# Editing a minibinder against a GAF domain-containing protein

The target is a GAF domain-containing protein from Lactobacillaceae.

Target sequence: MVTEEPSTIYDYQKLVNRVYHHSDFEFVGIALQAELYPYPIKWCFVAGNRNERFRKITLRRGFGIAGLVLRTGKPFYSNDLPKYTLSSAMYTPIAGAEALTAAAAIPLSSSTMGVVTGVLLAGYRDGKRQVSQESVKQLQGFIH

Starting binder, the first parent sequence: MKFIFQYDDDPKEVTMGKKEAIIFMRFLAHHKNGNENPTEEEVLSQFDSFKKVYGLSIIIEED

Co-folded model of the target and the binder:
């Protein structure tokens, strides 16, 4: 019996690779939220990473770029990520781990009920290239 | 001074000192409003809005 859910399922590593190779972003990653309380958020798929520190990041639900995008379904972008790490890396630990200065992030919905289950983030390290609402639209164009 | 944050669907609280709390609330306001550089006064005035948008309650304790 075929489910009522859409048959399209993200292949997250292929998506990250496609974004990375068809853009000038220096880092691309997907974070997923666990299904069981306390619903931690982890970076599961990356491209352009300089190290493996992303594997050790665990965000509490509602915290970090990924946590807020997941909670609201609303995209985010910033061209001055270091300003949020002034006294703590709690809110942008991926930016610290990958030395990001600018990033855009969009929600990823499961095929089931449109629930937001992940976040696609892409960014720059050089302090010169900027993101905007156009970067958000660019990322949205990669997801089907 | 301590700021205590609690999401309405999470039994655990998060406590921050004022400096960290202001940075966190600036991040919230940036995400919510698109205001990239809110003042401290602006974020301290938005507790009701943070509750409505995020389900986040904020309590200040003087110590």
């Amino acid at each position: 019996m075929v489910t009522e859910e859409p048959s399209t399922i993200y292949d997250y590593q292929k998506l990250v690779n496609r974004v990375y190779h068809h853009s000038d972003f220096e880092f691309v990653g997907i974070a997923l939220q666990a299904e069981l309380y306390p619903y931690p958020i982890k970076w599961c798929f990356v491209a352009g990473n300089r190290n493996e520190r992303f594997r050790k990041i665990t965000l509490r639900r509602g915290f970090g770029i990924a946590g807020l995008v997941l909670r609201t379904g609303k995209p985010f972008y910033s061209n001055d990520l270091p300003k949020y790490t002034l006294s703590s890396a709690m809110y942008t630990p991926i930016a610290g781990a990958e030395a990001l200065t600018a990033a855009a992030a969009i929600p990823l919905s499961s095929s089931t009920m449109g629930v937001v289950t992940g976040v696609l983030l892409a960014g720059y390290r050089d302090g010169k290239r900027q993101v905007s609402q156009e970067s958000v639209k660019q990322l949205q164009g990669f997801i089907h | 001074m301590k700021f205590i944050f609690q999401y309405d669907d999470d039994p655990k609280e998060v406590t921050m000192g004022k400096k960290e709390a202001i940075i966190f609330m600036r991040f919230l306001a940036h995400h919510k409003n698109g205001n990239e550089n809110p003042t401290e006064e602006e974020v301290l005035s938005q507790f009701d809005s943070f509750k409505k948008v995020y389900g986040l309650s904020i309590i200040i304790e003087e110590d």

No measured binding data enter this document; every structure and every effect in it is predicted.

## Helix 1 and strand 1

Round 1 makes two edits in the binder's helix 1, F24Y and H30N, and scores below the parent sequence, so neither is kept. Tyr24 still packs against the target's Phe63 and Tyr91 and adds an H-bond to the backbone of Gly62. His30 had packed on the target's Phe76, Ser78 and Tyr84, with H-bonds to Tyr84 and the Tyr77 backbone; Asn30 keeps only marginal contact there. The smaller side chain probably gives up more than Tyr24 gains, though the edits are not separated.

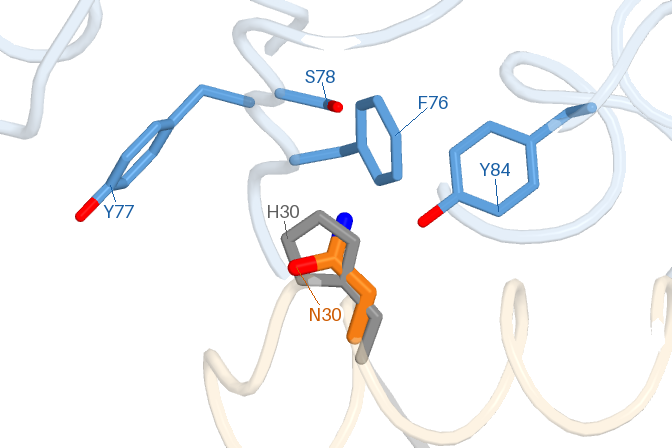
Close-up of H30N, old side chain gray and new one orange, with target residues Phe76, Tyr77, Ser78 and Tyr84 in blue. Only one of the repeated predictions is pictured each time, with dashes for its possible hydrogen bonds; a bond that most other predictions lack is treated as absent in the text.

Round 2 pairs Y7K in strand 1 with F27I in helix 1 and scores far below the parent sequence, which stands. Tyr7 had packed on the target's Gly62, Phe63 and Arg71 and held an H-bond to the Gly62 backbone; Lys7 keeps only Phe63. Ile27 loses Gly64, Ile65, Leu68 and Tyr91, keeps Phe76 and Tyr84, and picks up Met90. The whole binder also shifts. One likely factor is that Lys7 brings positive charge towards the target's Arg71.

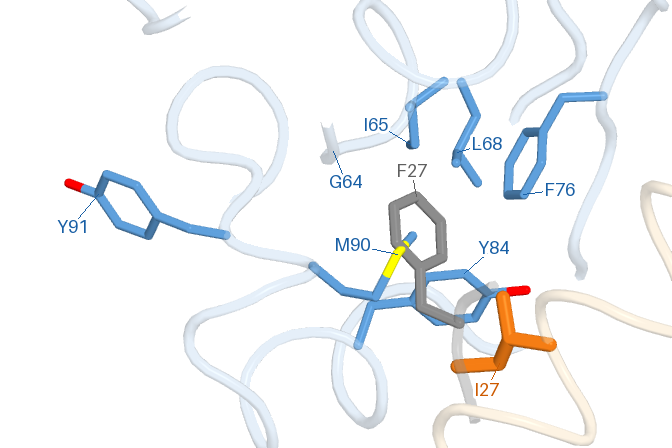
Close-up of F27I with target residues Gly64, Ile65, Leu68, Phe76, Tyr84, Met90 and Tyr91.

## The start of helix 1, and its histidines

Round 3 applies G17N, in the loop before helix 1, and E20D, at the start of that helix. It scores above the parent sequence, and both edits are carried forward. Glu20 had packed on the target's Ser88, with a backbone H-bond to Tyr91. Asp20 instead packs on Leu86 and Ser87 and forms H-bonds to Ser87's side chain and backbone. Asn17 only grazes Ser87. The shorter acid seems to suit this polar stretch of the target, but Asn17's share is unknown.

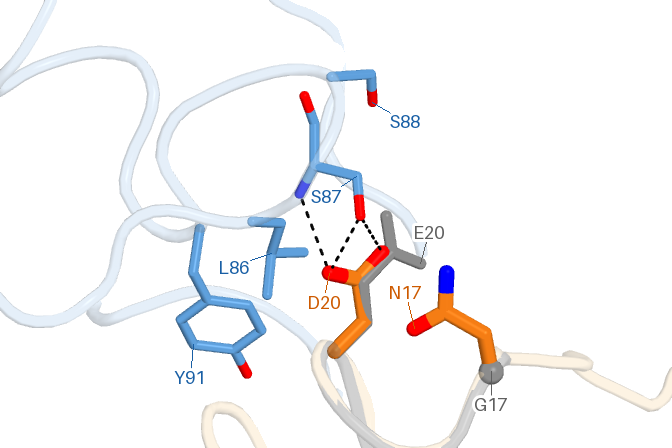
Close-up of E20D and G17N with target residues Leu86, Ser87, Ser88 and Tyr91.

Round 4 tries Y7W and D20I on the new parent sequence and scores far below it. Trp7 still packs on the target's Gly62, Phe63 and Arg71 but loses the H-bond to Gly62. Ile20 gives up both H-bonds to Ser87 and makes only slight contact with Ser87 and Met90. Losing polar contacts at both sites plausibly explains the drop, in unknown proportions.

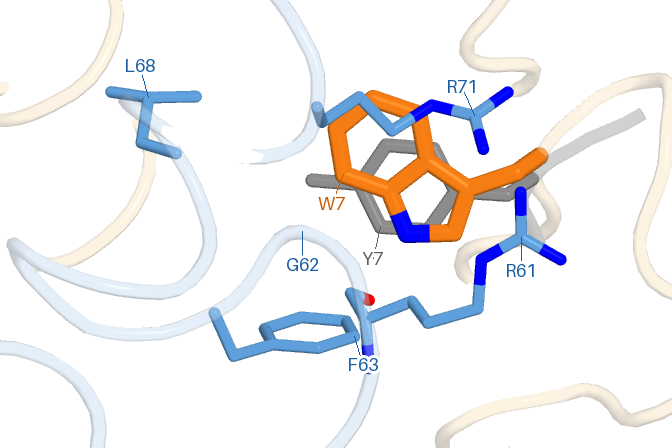
Close-up of Y7W with target residues Arg61, Gly62, Phe63, Leu68 and Arg71.

Round 5 changes two neighbours in helix 1, H30N and H31N, and scores far below the parent sequence. Asn30 keeps the H-bond to the target's Tyr84 but loses the one to the Tyr77 backbone and its packing on Phe76 and Ser78. His31 had packed on Leu68, Thr72, Lys74 and Phe76, with H-bonds to Thr72 and the Lys74 backbone; Asn31 retains only the packing on Leu68 and Phe76. Asn is polar too, but it is smaller and has no ring, which may be why it covers less of the target.

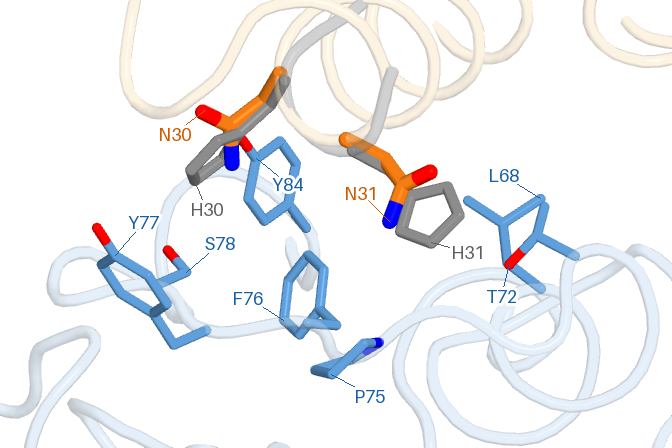
Close-up of H31N and H30N with target residues Leu68, Thr72, Pro75, Phe76, Tyr77, Ser78 and Tyr84.

## From the Arg71 side to the far end of helix 1

Round 6 combines D9I, in the loop after strand 1, with R26K in helix 1, and scores below the parent sequence. Asp9 had formed salt bridges with the target's Arg61 and Arg71; Ile9 only brushes Arg71. Residue 26 sits at the margin near Tyr84 both before and after. The likely cost is the lost negative charge beside two arginines.

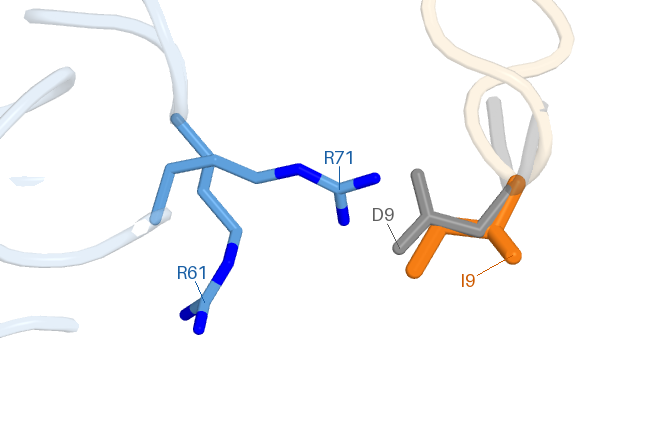
Close-up of D9I with target residues Arg61 and Arg71.

Round 7 brings Y7F and I23H, and the result is far below the parent sequence. Phe7 packs on the same target residues as Tyr7, Gly62, Phe63 and Arg71, but without its hydroxyl it loses the H-bond to the Gly62 backbone. In helix 1, Ile23 had packed on Tyr84 and Leu86, while His23 only skims Ser87 and Tyr91. A more polar side chain probably fits that greasy spot less well, and the two losses cannot be weighed apart.

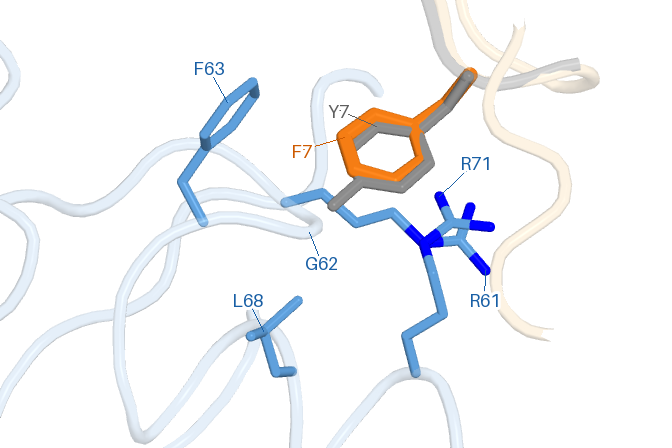
Close-up of Y7F with target residues Arg61, Gly62, Phe63, Leu68 and Arg71.

Round 8 tests F24L in helix 1 and E36L in the loop beyond it, and scores far below the parent sequence. Leu24 still packs on the target's Phe63 and Tyr91, and residue 36 keeps its backbone H-bond to Lys83. The visible losses lie elsewhere: Asp8's salt bridge with Arg71, and Asp20's packing on Leu86 and H-bond to the Ser87 backbone. The contacts at the edited positions do not explain the size of the fall.

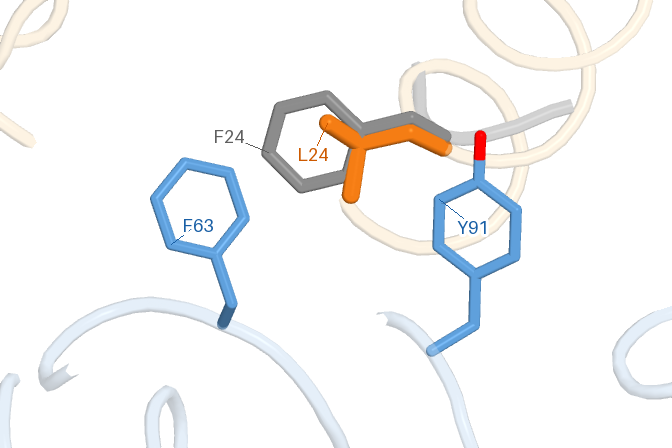
Close-up of F24L with target residues Phe63 and Tyr91.

Round 9 introduces two tryptophans, E13W and H31W, and scores far below the parent sequence. Trp13, in the loop before strand 2, touches the target's Arg60 no more firmly than Glu13 did. Trp31 keeps all of His31's packing and adds Val69, yet loses the H-bonds to Thr72 and the Lys74 backbone. Extra bulk apparently does not make up for those lost polar contacts.

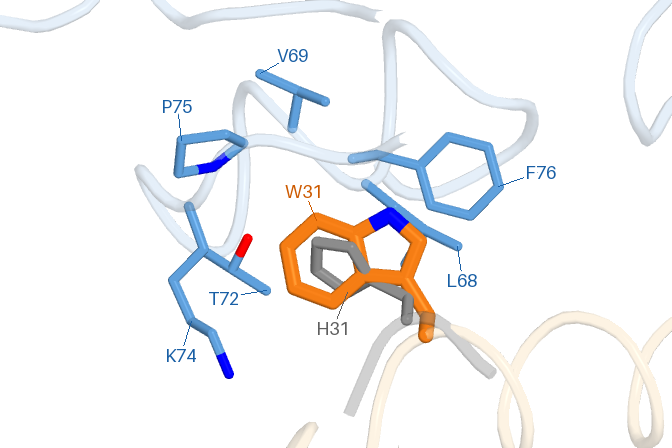
Close-up of H31W with target residues Leu68, Val69, Thr72, Lys74, Pro75 and Phe76.

## The first loop and the middle of helix 1

Round 10 joins K12L, in the first loop, to F27L, in helix 1. It scores above the parent sequence, and both edits are carried forward. Lys12 had made only marginal contact with the target's Tyr37 and Arg60; Leu12 packs on Arg60. Leu27 keeps Gly64, Ile65, Leu68, Phe76 and Tyr84 but gives up Tyr91 and Thr92. Asp9 gains a backbone H-bond to Arg61, while Asp8 loses its salt bridge with Arg71. With gains and losses this mixed, the contacts do not settle which edit helps.

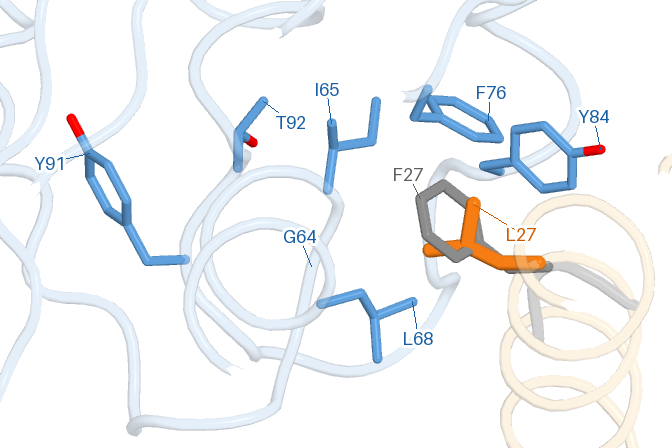
Close-up of F27L with target residues Gly64, Ile65, Leu68, Phe76, Tyr84, Tyr91 and Thr92.

Round 11 edits the first loop with D8P and helix 1 with L27I, and scores far below the parent sequence. Pro8 merely grazes the target's Arg71. Ile27 repeats the pattern of round 2: it keeps Phe76 and Tyr84, gains Met90, and loses Gly64, Ile65 and Leu68. Leu and Ile are equally greasy and alike in size, so side-chain shape may matter here, although D8P clouds the comparison.

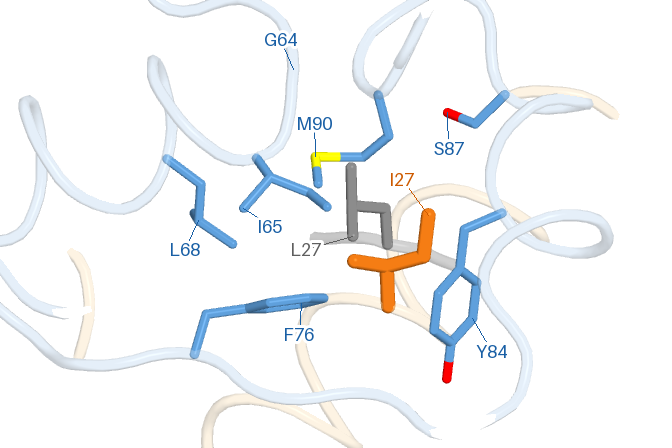
Close-up of L27I with target residues Gly64, Ile65, Leu68, Phe76, Tyr84, Ser87 and Met90.

Round 12 sets F24L in helix 1 beside Y54N in helix 2 and scores far below the parent sequence. Phe24 had packed on the target's Phe63; Tyr54 had packed on Leu68 and Thr72, with a backbone H-bond to Arg71. The prediction no longer places the binder reliably, so the new contacts cannot be read. Losing two aromatic rings is a plausible cause.

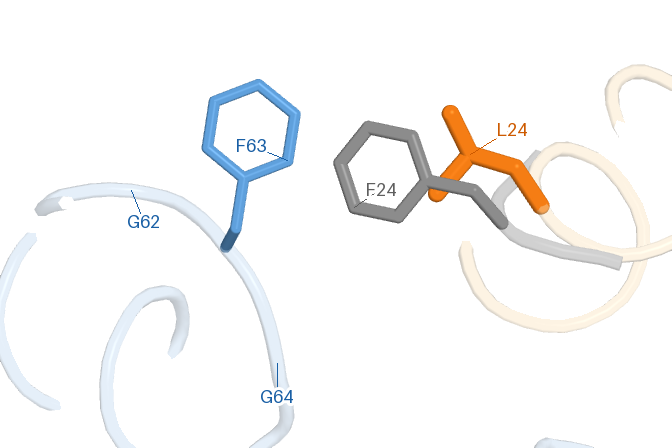
F24L laid onto the earlier design's pose, with target residues Gly62, Phe63 and Gly64.

Round 13 makes E13P in the loop and V14T in strand 2, and scores about level with the parent sequence, which is retained. Pro13 adds only a faint touch on the target's Arg60. Thr14 exchanges Val14's packing on Arg60 for an H-bond to it and still packs on Phe63. That even trade may be why little changes.

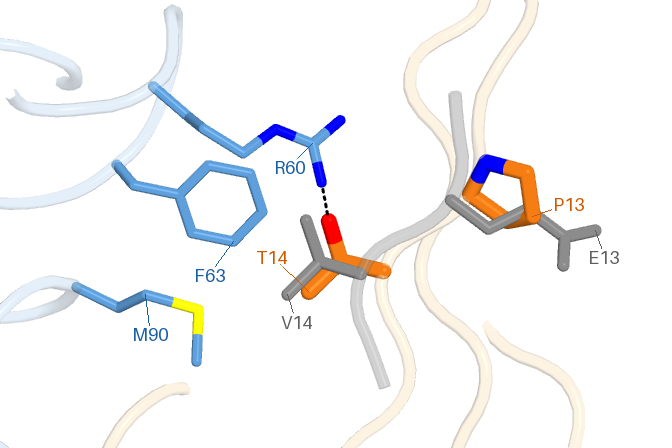
Close-up of V14T and E13P with target residues Arg60, Phe63 and Met90.

## Strand 1, helix 2 and the Tyr37 edge

Round 14 couples Y7N in strand 1 with Y54F in helix 2 and scores far below the parent sequence. The binder again has no trustworthy placement. Asn7 lacks the aromatic ring that packed on the target's Gly62, Phe63 and Arg71, a probable weakness. Phe54 differs from Tyr54 only by a hydroxyl, and its part in the failure stays open.

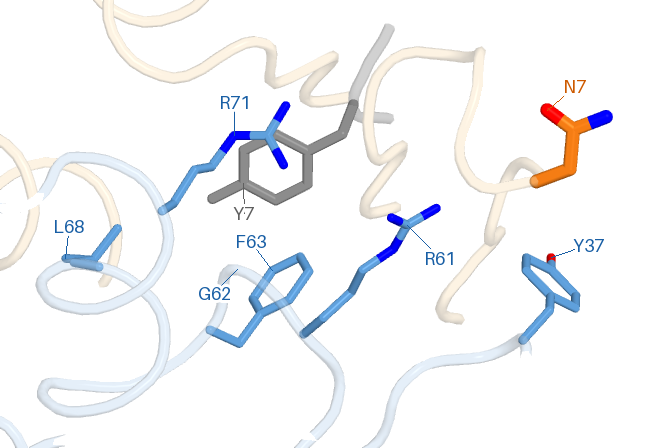
Y7N laid onto the earlier design's pose, with target residues Tyr37, Arg61, Gly62, Phe63, Leu68 and Arg71.

Round 15 takes P11A in the first loop and L27N in helix 1, and scores far below the parent sequence, once more without a dependable pose. Pro11 had packed on the target's Tyr37, and Leu27 on Gly64, Ile65, Leu68, Phe76 and Tyr84. A polar Asn among those largely nonpolar neighbours is a likely problem; the effect of Ala11 cannot be separated.

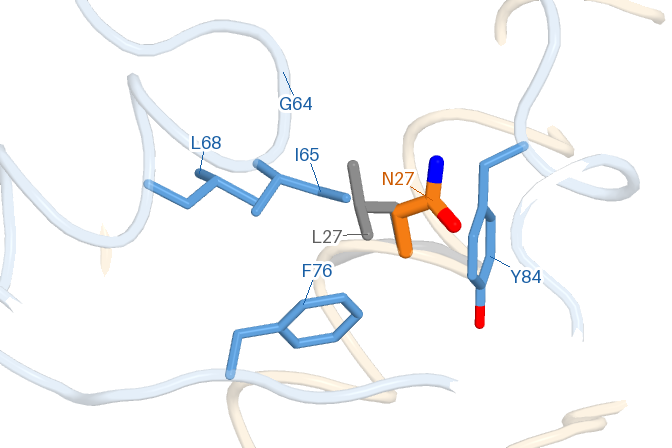
L27N laid onto the earlier design's pose, with target residues Gly64, Ile65, Leu68, Phe76 and Tyr84.

Round 16 places Y7M in strand 1 and E36N in the loop after helix 1, and scores far below the parent sequence. Met7 still packs on the target's Gly62 and Phe63 but loses Arg71 and the H-bond to the Gly62 backbone. Asn36 no longer makes the backbone H-bond to Lys83. Met is greasy but cannot replace Tyr's hydroxyl, which probably contributes.

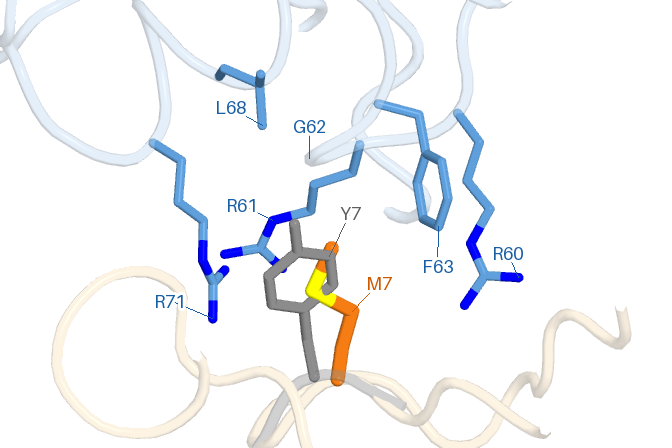
Close-up of Y7M with target residues Arg60, Arg61, Gly62, Phe63, Leu68 and Arg71.

Round 17 edits the first loop with L12R and helix 1 with K32A. It scores above the parent sequence, and both edits are carried forward. Arg12 packs on the target's Pro38 as well as Arg60 and forms an H-bond to the Pro38 backbone, which Leu12 could not. It also sits near Arg60, a like charge that should count against it. Residue 32 stays marginal near Lys74, and Asp8 regains its salt bridge with Arg71. The new H-bond plausibly helps, but K32A is not tested apart.

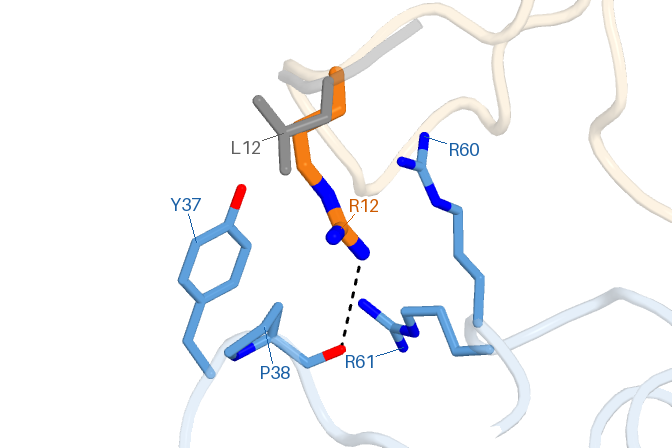
Close-up of L12R with target residues Tyr37, Pro38, Arg60 and Arg61.

## The whole interface

The last parent sequence is the best overall. It carries G17N, E20D, K12R (by way of Leu), F27L and K32A, and scores far above the starting design.

Final binder: MKFIFQYDDDPREVTMNKKDAIIFMRLLAHHANGNENPTEEEVLSQFDSFKKVYGLSIIIEED

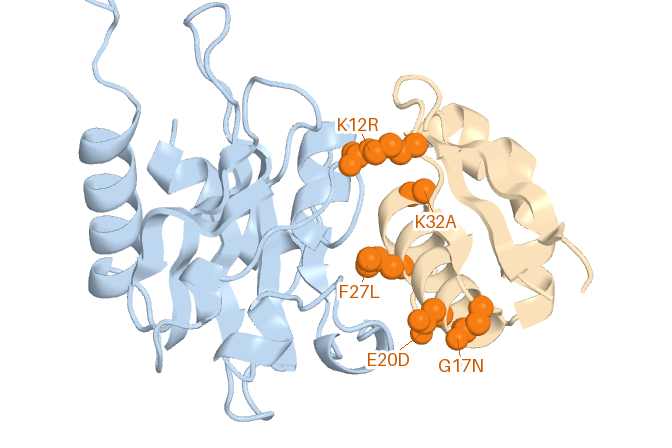
The whole final complex, target pale blue and binder pale orange, with side chains that differ from the start as orange spheres.

## What this target wants from a binder

The predictions favor Tyr at position 7, with a ring against the target's Gly62, Phe63 and Arg71 and a hydroxyl for the H-bond to Gly62. Lys, Trp, Phe, Asn and Met all appear there in rounds that score far below, though always with a second edit. Nearby, acids at positions 8 and 9 suit the target's arginines, and Asp at 20 suits Ser87.

Along helix 1, the predictions favor Phe24, a nonpolar Ile23, and Leu27 facing Leu68, Phe76 and Tyr84. Ile27 and Asn27 occur only in rounds that fall far below. His30 and His31 pair packing with H-bonds, and none of the replacements tried, Asn at either or Trp at 31, keeps both in full. Tyr54 in helix 2 looks worth keeping, on thinner evidence.

Position 12 is more open: Leu and then Arg arrive in rounds that score above. Position 14 appears to accept Val or Thr.

What to avoid, on these predictions, is trading a polar contact for bulk or grease alone, removing negative charge near Arg61 and Arg71, or putting a polar side chain at 27. Because every round pairs two edits, these remain leanings, best checked with single edits.